# Reading a minibinder interface on a MarR-family regulator

A single tryptophan distinguishes this largely helical site, which it shares with phenylalanines and many charged side chains. The target is a MarR-family DNA-binding transcriptional regulator from Raineyella, or possibly one domain of it. Every structure and binding outcome here is computed, not measured.

Target sequence: MIEQQSRPIGYWAKHLDTLINRAFEQALQDDDVTRRQWQVLSTLSWGGRSAESLHETLDAFRCDEGDSLDAAIKALEQRGWLVARDGILALTTAGETACEDLRQDVDKVRADMSRGISPEDFRIAVDTLQAMCDNLSPAHKD

Starting minibinder, 69 residues in three helices: QSLKEEAEELYEKAFRLLQKGASKEERKEILREALDIRRRERRQPSPDSEKIERIIEQILDFFGLPYEQ

Structure prediction before any mutation:
Amino acid sequence: MIEQQSRPIGYWAKHLDTLINRAFEQALQDDDVTRRQWQVLSTLSWGGRSAESLHETLDAFRCDEGDSLDAAIKALEQRGWLVARDGILALTTAGETACEDLRQDVDKVRADMSRGISPEDFRIAVDTLQAMCDNLSPAHKD
Amino acid sequence: QSLKEEAEELYEKAFRLLQKGASKEERKEILREALDIRRRERRQPSPDSEKIERIIEQILDFFGLPYEQ
């Protein structure tokens, strides 16, 4: 029997999501990069893209920080981290280095979260949460 | 060893690297190995295919690598 002070799984899921988001936002703030800027950096780290392609990819995401995608692109360009050439946006060498440094800080969030947890337990936790989400979701029909 | 066991071993390797801080070279090697396992699984699907796909997806998520299915 669960004691009065036990929390249900929904509490823990919401609390963990809140803590992850807070830690992620703190990592971005510590590196003086907005969430929109990180989205652009991480996307372009896989290769250059037209502005249209980047907009199609990223305009679907909600952004609570308030800066526009165009403002983030301009800020990164002014920092010397991306260039526009022949209609293609791509990271400069400095941008790639900045992205790598920032990724290490972002990755630390997951490293911290996993401390003391075995690989198998972590994998099973993710699989179980996904299965619960699947069980509660409508059928995957188009 | 089975392809599922290969995926599970790679997951453990990736998880340990994430915990101690993976270098760019280490991330690239994990990615290469994960993609190889996925290609082999998709060429010869099995009852384990869905589980292998989920293991590989989690490996790719460790390093924040955007990825097409």
């Amino acid at each position: 029997m669960i004691e009065q002070q036990s929390r249900p799984i929904g509490y823990w899921a919401k609390h963990l999501d809140t803590l992850i988001n807070r830690a992620f936002e703190q990592a971005l703030q510590d590196d003086d990069v907005t969430r929109r800027q990180w989205q652009v950096l991480s996307t372009l780290s896989w290769g250059g893209r037209s502005a249209e392609s980047l907009h199609e990819t990223l305009d679907a995401f909600r952004c609570d920080e308030g800066d526009s995608l165009d403002a983030a692109i301009k800020a990164l360009e002014q920092r010397g981290w991306l260039v526009a050439r022949d209609g293609i946006l791509a990271l400069t060498t400095a941008g790639e280095t900045a992205c790598e440094d920032l990724r290490q800080d972002v990755d630390k969030v997951r490293a911290d979260m996993s401390r003391g947890i075995s690989p198998e337990d972590f994998r099973i936790a993710v699989d179980t949460l996904q299965a619960m989400c699947d069980n509660l979701s409508p059928a995957h029909k188009d | 060893q089975s392809l599922k066991e290969e995926a599970e071993e790679l997951y453990e390797k990736a998880f340990r690297l994430l915990q101690k801080g993976a270098s760019k070279e280490e991330r690239k090697e994990i990615l290469r190995e994960a993609l190889d396992i996925r290609r082999r699984e998709r060429r010869q699907p099995s009852p384990d295919s869905e589980k292998i796909e989920r293991i590989i997806e989690q490996i790719l998520d460790f390093f924040g690598l955007p990825y097409e299915q």

Each variant puts substitutions into the running best, initially the starting design. They are carried forward only when the variant becomes the new running best.

## Variant 1

With Q19E/Q58E, would the binder hold the target more firmly?

Result: No, far less firmly, the prediction says. In binder helix 1, Glu19 loses glutamine's hydrogen bonds to target Ser114. In helix 3, Glu58 loses those to the target's Arg123 backbone and Asp127, whose charge probably repels it. Glutamate, unlike glutamine, has no side-chain hydrogen to donate.

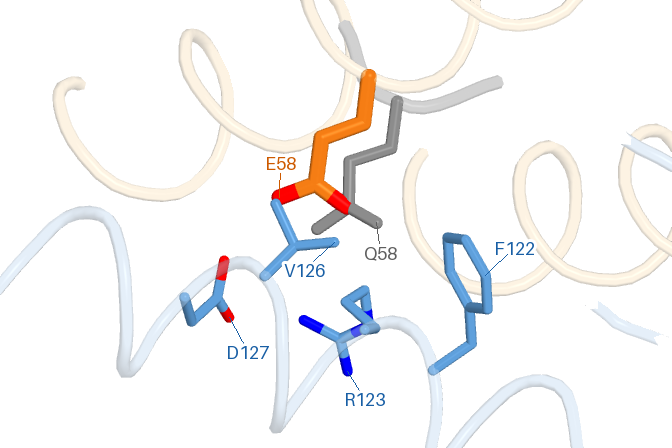
Q58E beside target Phe122, Arg123, Val126 and Asp127, with the old side chain gray, the new orange and the target blue. Each close-up shows one of several predicted models, with close polar atoms joined by dashes; a bond that most other predictions lack is treated as absent in the text.

## Variant 2

What does E8F/K24E do to affinity?

Result: Nothing meaningful; predicted affinity holds steady. Phe8 in helix 1 rests against target Arg123, which glutamate only grazed. Glu24 in helix 2 gives up lysine's faint touch on target Glu100. Binder Arg27 switches its salt bridge from Glu100 to Asp107.

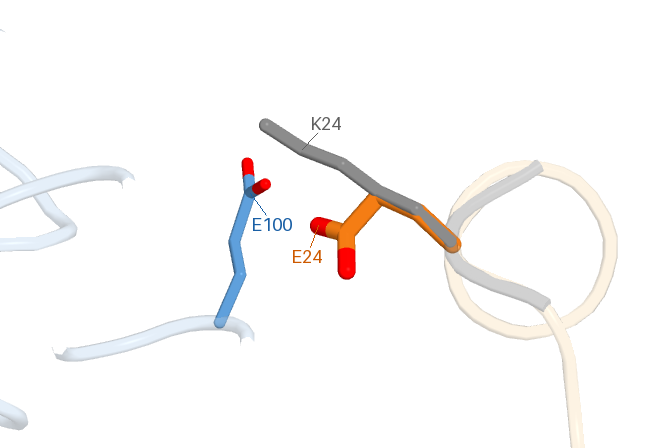
K24E with target Glu100.

## Variant 3

Could Y11W/Q19L weaken the interaction?

Result: Yes, it likely weakens it greatly. Trp11 in helix 1 reaches target Phe122 but loses tyrosine's hydrogen bond to the Arg123 backbone. Leu19 trades its hydrogen bonds for packing against target Ala111 and Ser114. Added hydrophobic contact apparently cannot replace these polar links.

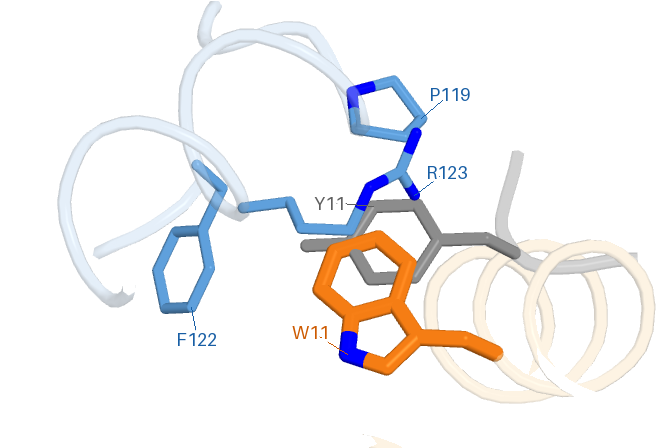
Y11W with target Pro119, Phe122 and Arg123.

## Variant 4

Is Q58W/F62S positive, negative or null for affinity?

Result: Strongly negative, most likely. In helix 3, Trp58 leans on target Phe122 but abandons glutamine's contacts with Arg123, Val126 and Asp127. Ser62 makes a backbone hydrogen bond to target Arg110 but lacks the ring that met Phe122. Either loss could be responsible.

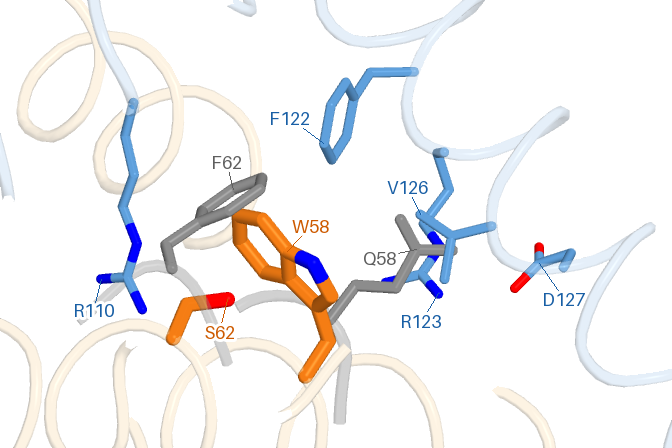
Q58W/F62S with target Arg110, Phe122, Arg123, Val126 and Asp127.

## Variant 5

Would L18I/R27I disrupt binding?

Result: No, predicted binding looks undisturbed. Ile18 in helix 1 keeps target Arg110 but leaves Asp107. Ile27 in helix 2 settles against target Trp46, giving up both a salt bridge to Glu100 and a like-charge encounter with Arg103. These changes may cancel.

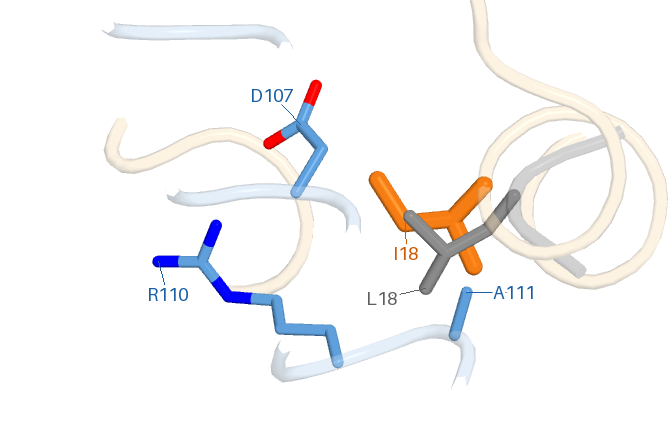
L18I with target Asp107, Arg110 and Ala111.

## Variant 6

Would K24H/L65H give a firmer hold?

Result: No, the modelled hold is about as firm as before. Neither histidine touches the target steadily, so the binder's tail loop loses Leu65's packing on target Trp46. Binder Arg27 gains a salt bridge to Asp107, perhaps compensating.

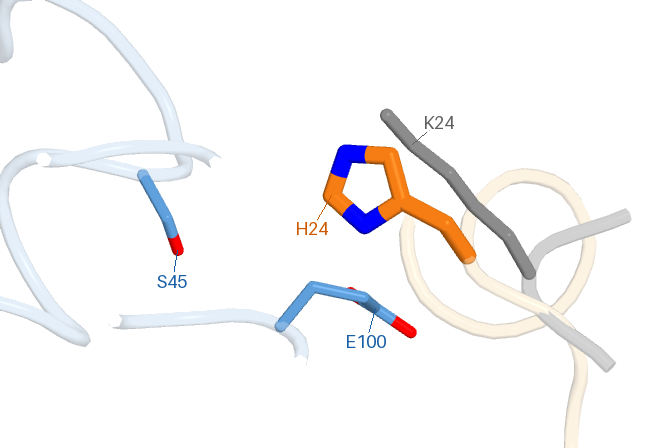
K24H with target Ser45 and Glu100.

## Variant 7

How does Y11K/R54E affect affinity?

Result: It lowers predicted affinity sharply. No reliable bound arrangement emerges, so new contacts cannot be read. Tyr11 had lain against target Pro119 and Arg123, and Arg54 in helix 3 had paired with Asp127. Both substitutions plausibly bring like charges together.

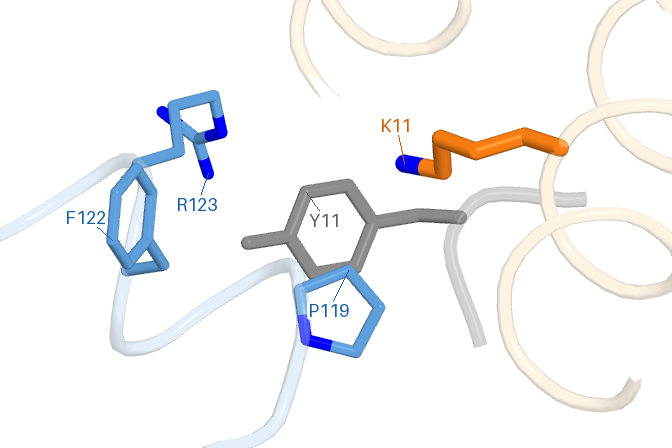
Y11K with target Pro119, Phe122 and Arg123.

## Variant 8

Might L18M/L65I weaken the interaction?

Result: Unlikely; it is expected to strengthen it, and this becomes the running best. Met18 keeps target Arg110 while leaving Asp107, and Ile65 keeps Trp46. Binder Glu68 gains a salt bridge to target Arg49, though Gln58 loses its bond to the Arg123 backbone. The tail may sit better, but neither substitution can be credited alone.

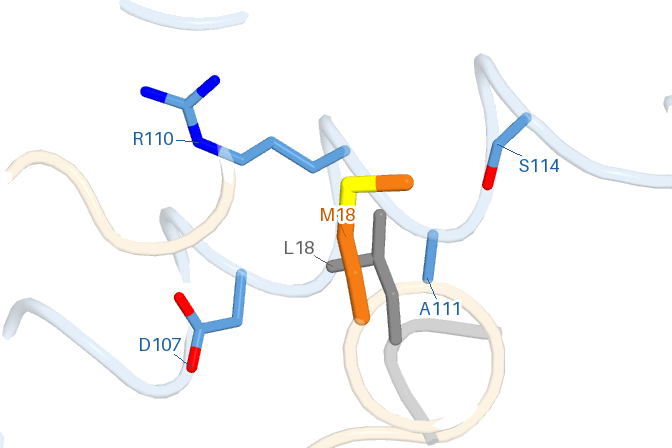
L18M with target Asp107, Arg110, Ala111 and Ser114.

## Variant 9

Does K24R/R54Q rate as positive, negative or null?

Result: Null for affinity, most likely. Arg24 replaces packing on target Glu100 with a salt bridge to Glu96. Arg54 was by now only brushing target Asp127 and Gln130, so glutamine probably has little to lose.

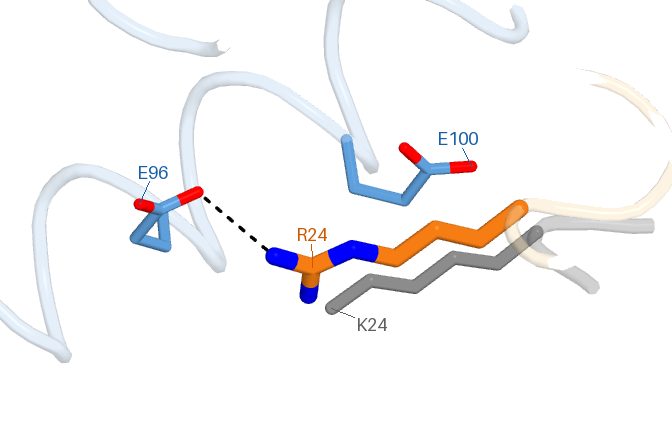
K24R with target Glu96 and Glu100.

## Variant 10

Would R16I/F63Q disturb binding?

Result: Yes, modelled binding is badly disrupted. Position 16 in helix 1 has no steady target contact either way, and position 63 in helix 3 keeps its backbone hydrogen bond to target Arg103. The contacts do not explain the drop; Phe63 might support the binder's own fold.

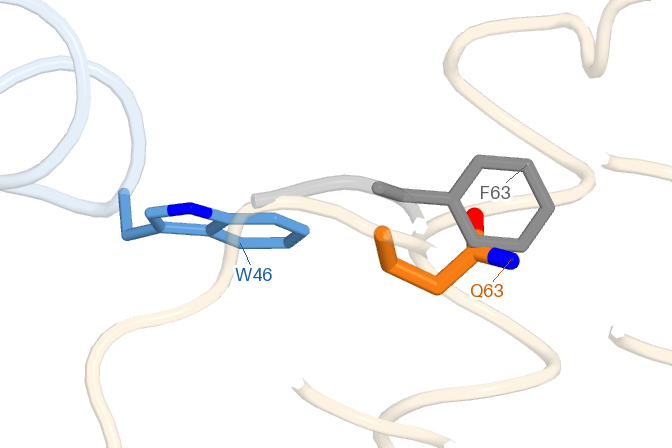
F63Q with target Trp46.

## Variant 11

Had the binder carried F15W/R16E, would it hold more firmly?

Result: No, it is predicted to hold less firmly. Trp15 in helix 1 covers the same target patch as phenylalanine, Ser114 and Ile117 through Pro119 plus Phe122, while Glu16 makes no lasting contact. Binder Gln19 loses its bonds to the target backbone, and Glu68 its salt bridge. The larger ring may unsettle the fit.

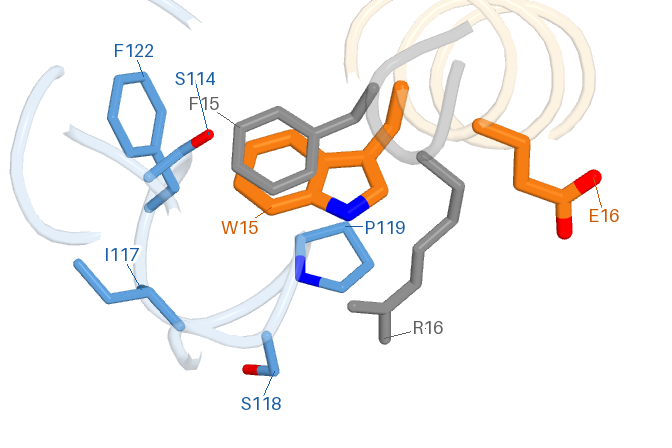
F15W/R16E with target Ser114, Ile117, Ser118, Pro119 and Phe122.

## Variant 12

What does E12V/G21M do to affinity?

Result: It raises predicted affinity, giving a new running best. Val12 in helix 1 meets target Pro119, as glutamate did. In the loop after that helix, where glycine offered no side chain, Met21 lies across target Gln104, Asp107, Lys108 and Ala111. Its flexible, nonpolar chain plausibly suits their carbon portions, though Val12 may also contribute.

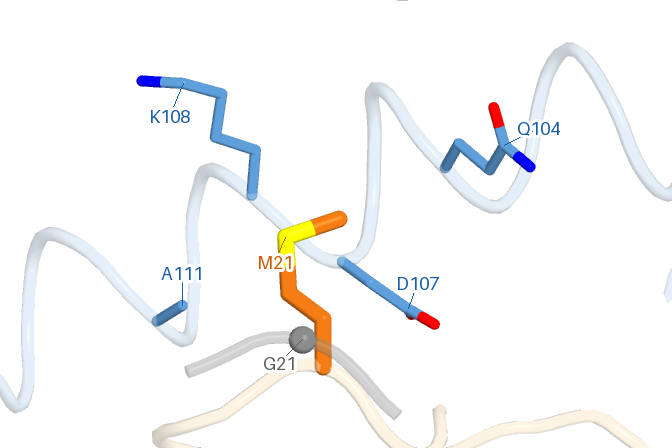
G21M with target Gln104, Asp107, Lys108 and Ala111.

## Variant 13

Could L31V/E41A loosen the interaction?

Result: Unlikely; predicted strength stays similar. Both positions lie in helix 2. The shorter Val31 still reaches target Trp46, and position 41 has no steady target contact before or after.

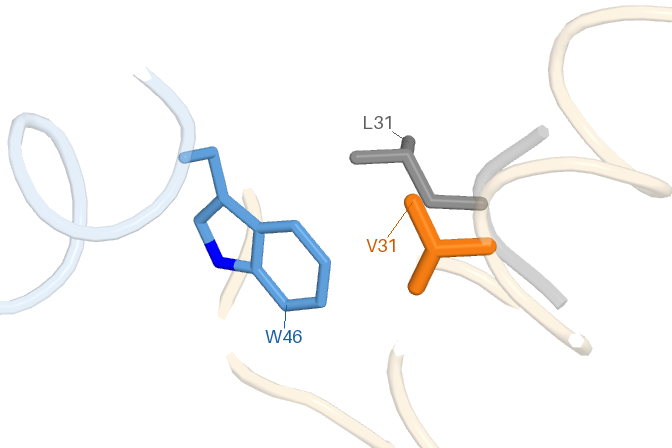
L31V with target Trp46.

## Variant 14

Is L31V/I55L a gain, a loss or neither?

Result: Neither, by predicted affinity. Val31 again meets target Trp46. Leu55 in helix 3 only skims target Arg123, where isoleucine packed, and binder Glu8 loses its salt bridge to that arginine. Both contacts seem dispensable.

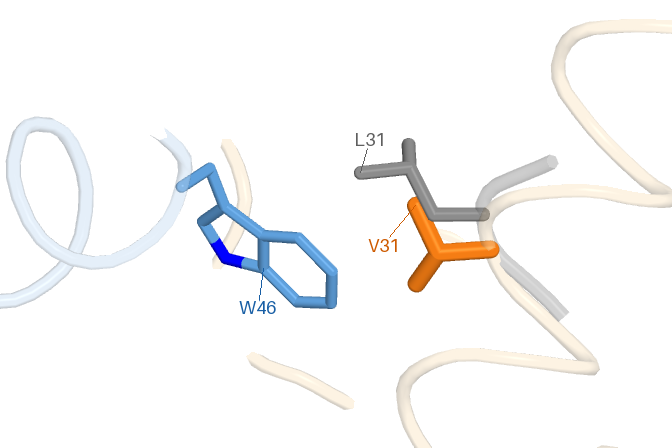
L31V in this variant, with target Trp46.

## Variant 15

Would R16S/K28L disrupt binding?

Result: Yes, predicted binding suffers severely. Arg16 had come to rest on target Pro119, and Lys28 in helix 2 on Trp46; neither replacement keeps a steady contact. The binder shifts, losing Tyr11's hydrogen bond, Glu8's salt bridge and Val12's packing. The two long side chains may help seat it.

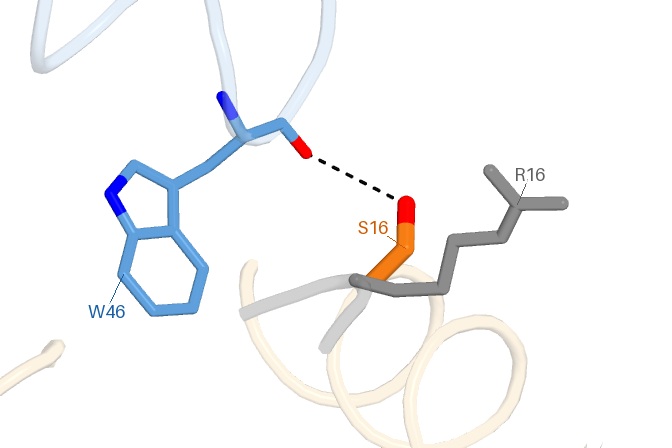
R16S with target Trp46, the old binder laid onto the new pose.

## Variant 16

With M18Q/L31Q, would the grip be firmer?

Result: No, about as firm as before in the prediction. Gln18 exchanges packing on target Arg110 for a hydrogen bond to Ser114, and Gln31 still lies against Trp46. Both positions appear to accept a polar side chain.

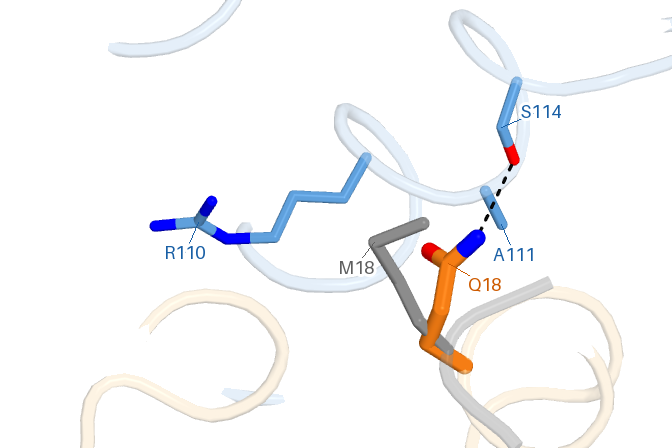
M18Q with target Arg110, Ala111 and Ser114.

## Variant 17

How does V12F/L31Y change affinity?

Result: Not meaningfully; computed affinity holds steady. Phe12 extends from target Pro119 to Glu120, and Tyr31 stays on Trp46. There seems to be room for both rings, but no net reward.

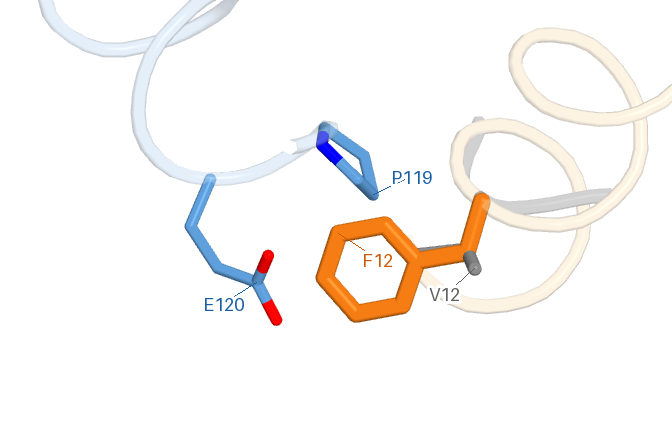
V12F with target Pro119 and Glu120.

## Variant 18

Could M21G/F62W weaken the interaction?

Result: Yes, it likely does. Returning to Gly21 erases methionine's contacts. Trp62 keeps target Phe122 but packs against Arg110 in place of a backbone hydrogen bond, and binder Phe63, Pro66 and Glu68 lose contacts too. This fits a useful Met21, although the bulkier ring could share the blame.

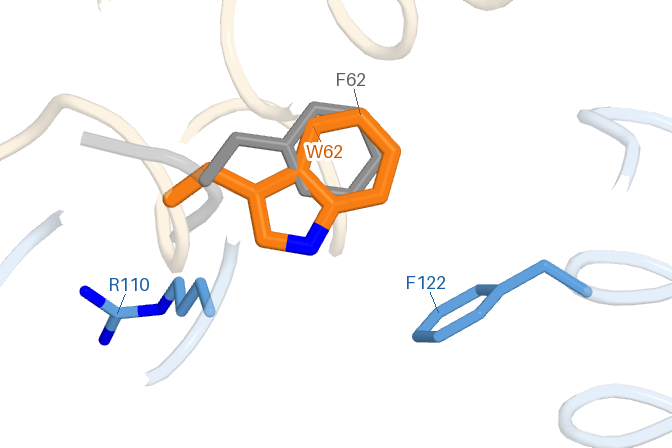
F62W with target Arg110 and Phe122.

## Variant 19

Is Y11K/Q19H positive, negative or null for affinity?

Result: Strongly negative, most likely, with no trustworthy bound arrangement to inspect. The substitutions remove Tyr11, bonded to the target's Arg123 backbone, and Gln19, bonded to the Ser114 and Ile117 backbone. Every variant altering either residue fares far worse, though neither is ever changed alone.

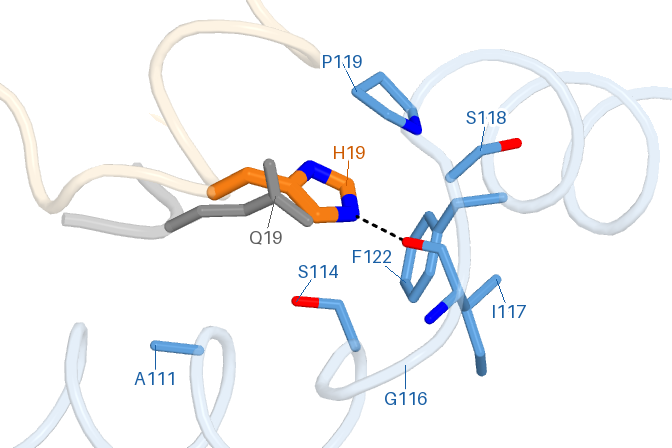
Q19H with target Ala111, Ser114, Gly116, Ile117, Ser118, Pro119 and Phe122.

## What this target wants

The overall best is variant 12, carrying E12V/L18M/G21M/L65I. Its predicted binding is far better than the start's, and its interface is modelled with confidence.

Final sequence: QSLKEEAEELYVKAFRLMQKMASKEERKEILREALDIRRRERRQPSPDSEKIERIIEQILDFFGIPYEQ

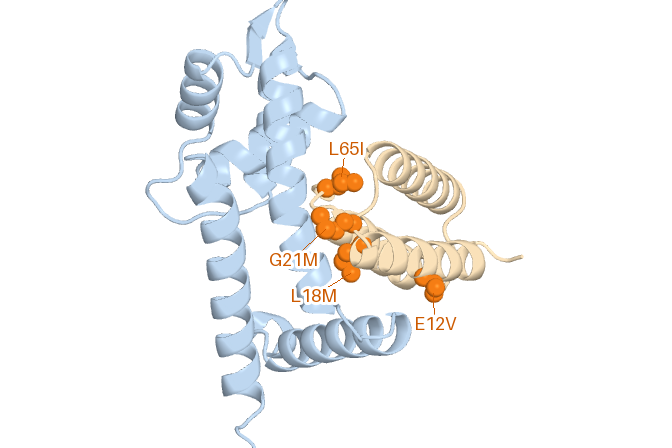
The final complex, target pale blue and binder pale orange, with side chains that differ from the start as orange spheres.

The predictions favor a binder centered on the target's stretch from Ser114 to Asp127. Binder Tyr11 and Gln19 supply hydrogen bonds to the target backbone, Phe15 and Phe62 set aromatic rings against target Phe122, and a neutral Gln58 bonds to Asp127. Beside this core, they favor a long nonpolar side chain at binder position 21. At the other end, binder Lys28 and Ile65 meet target Trp46, while Glu68 pairs with Arg49.

Binder positions 12, 18, 24 and 31 tolerate varied side chains. Since substitutions come in pairs, the cautions are inferences: avoid tryptophan at binder positions 11, 15, 58 and 62, and avoid placing like charges near target Arg123 or Asp127 through positions 11, 54 or 58. The predictions also favor keeping binder Arg16, Lys28 and Phe63, whose value may exceed their visible contacts.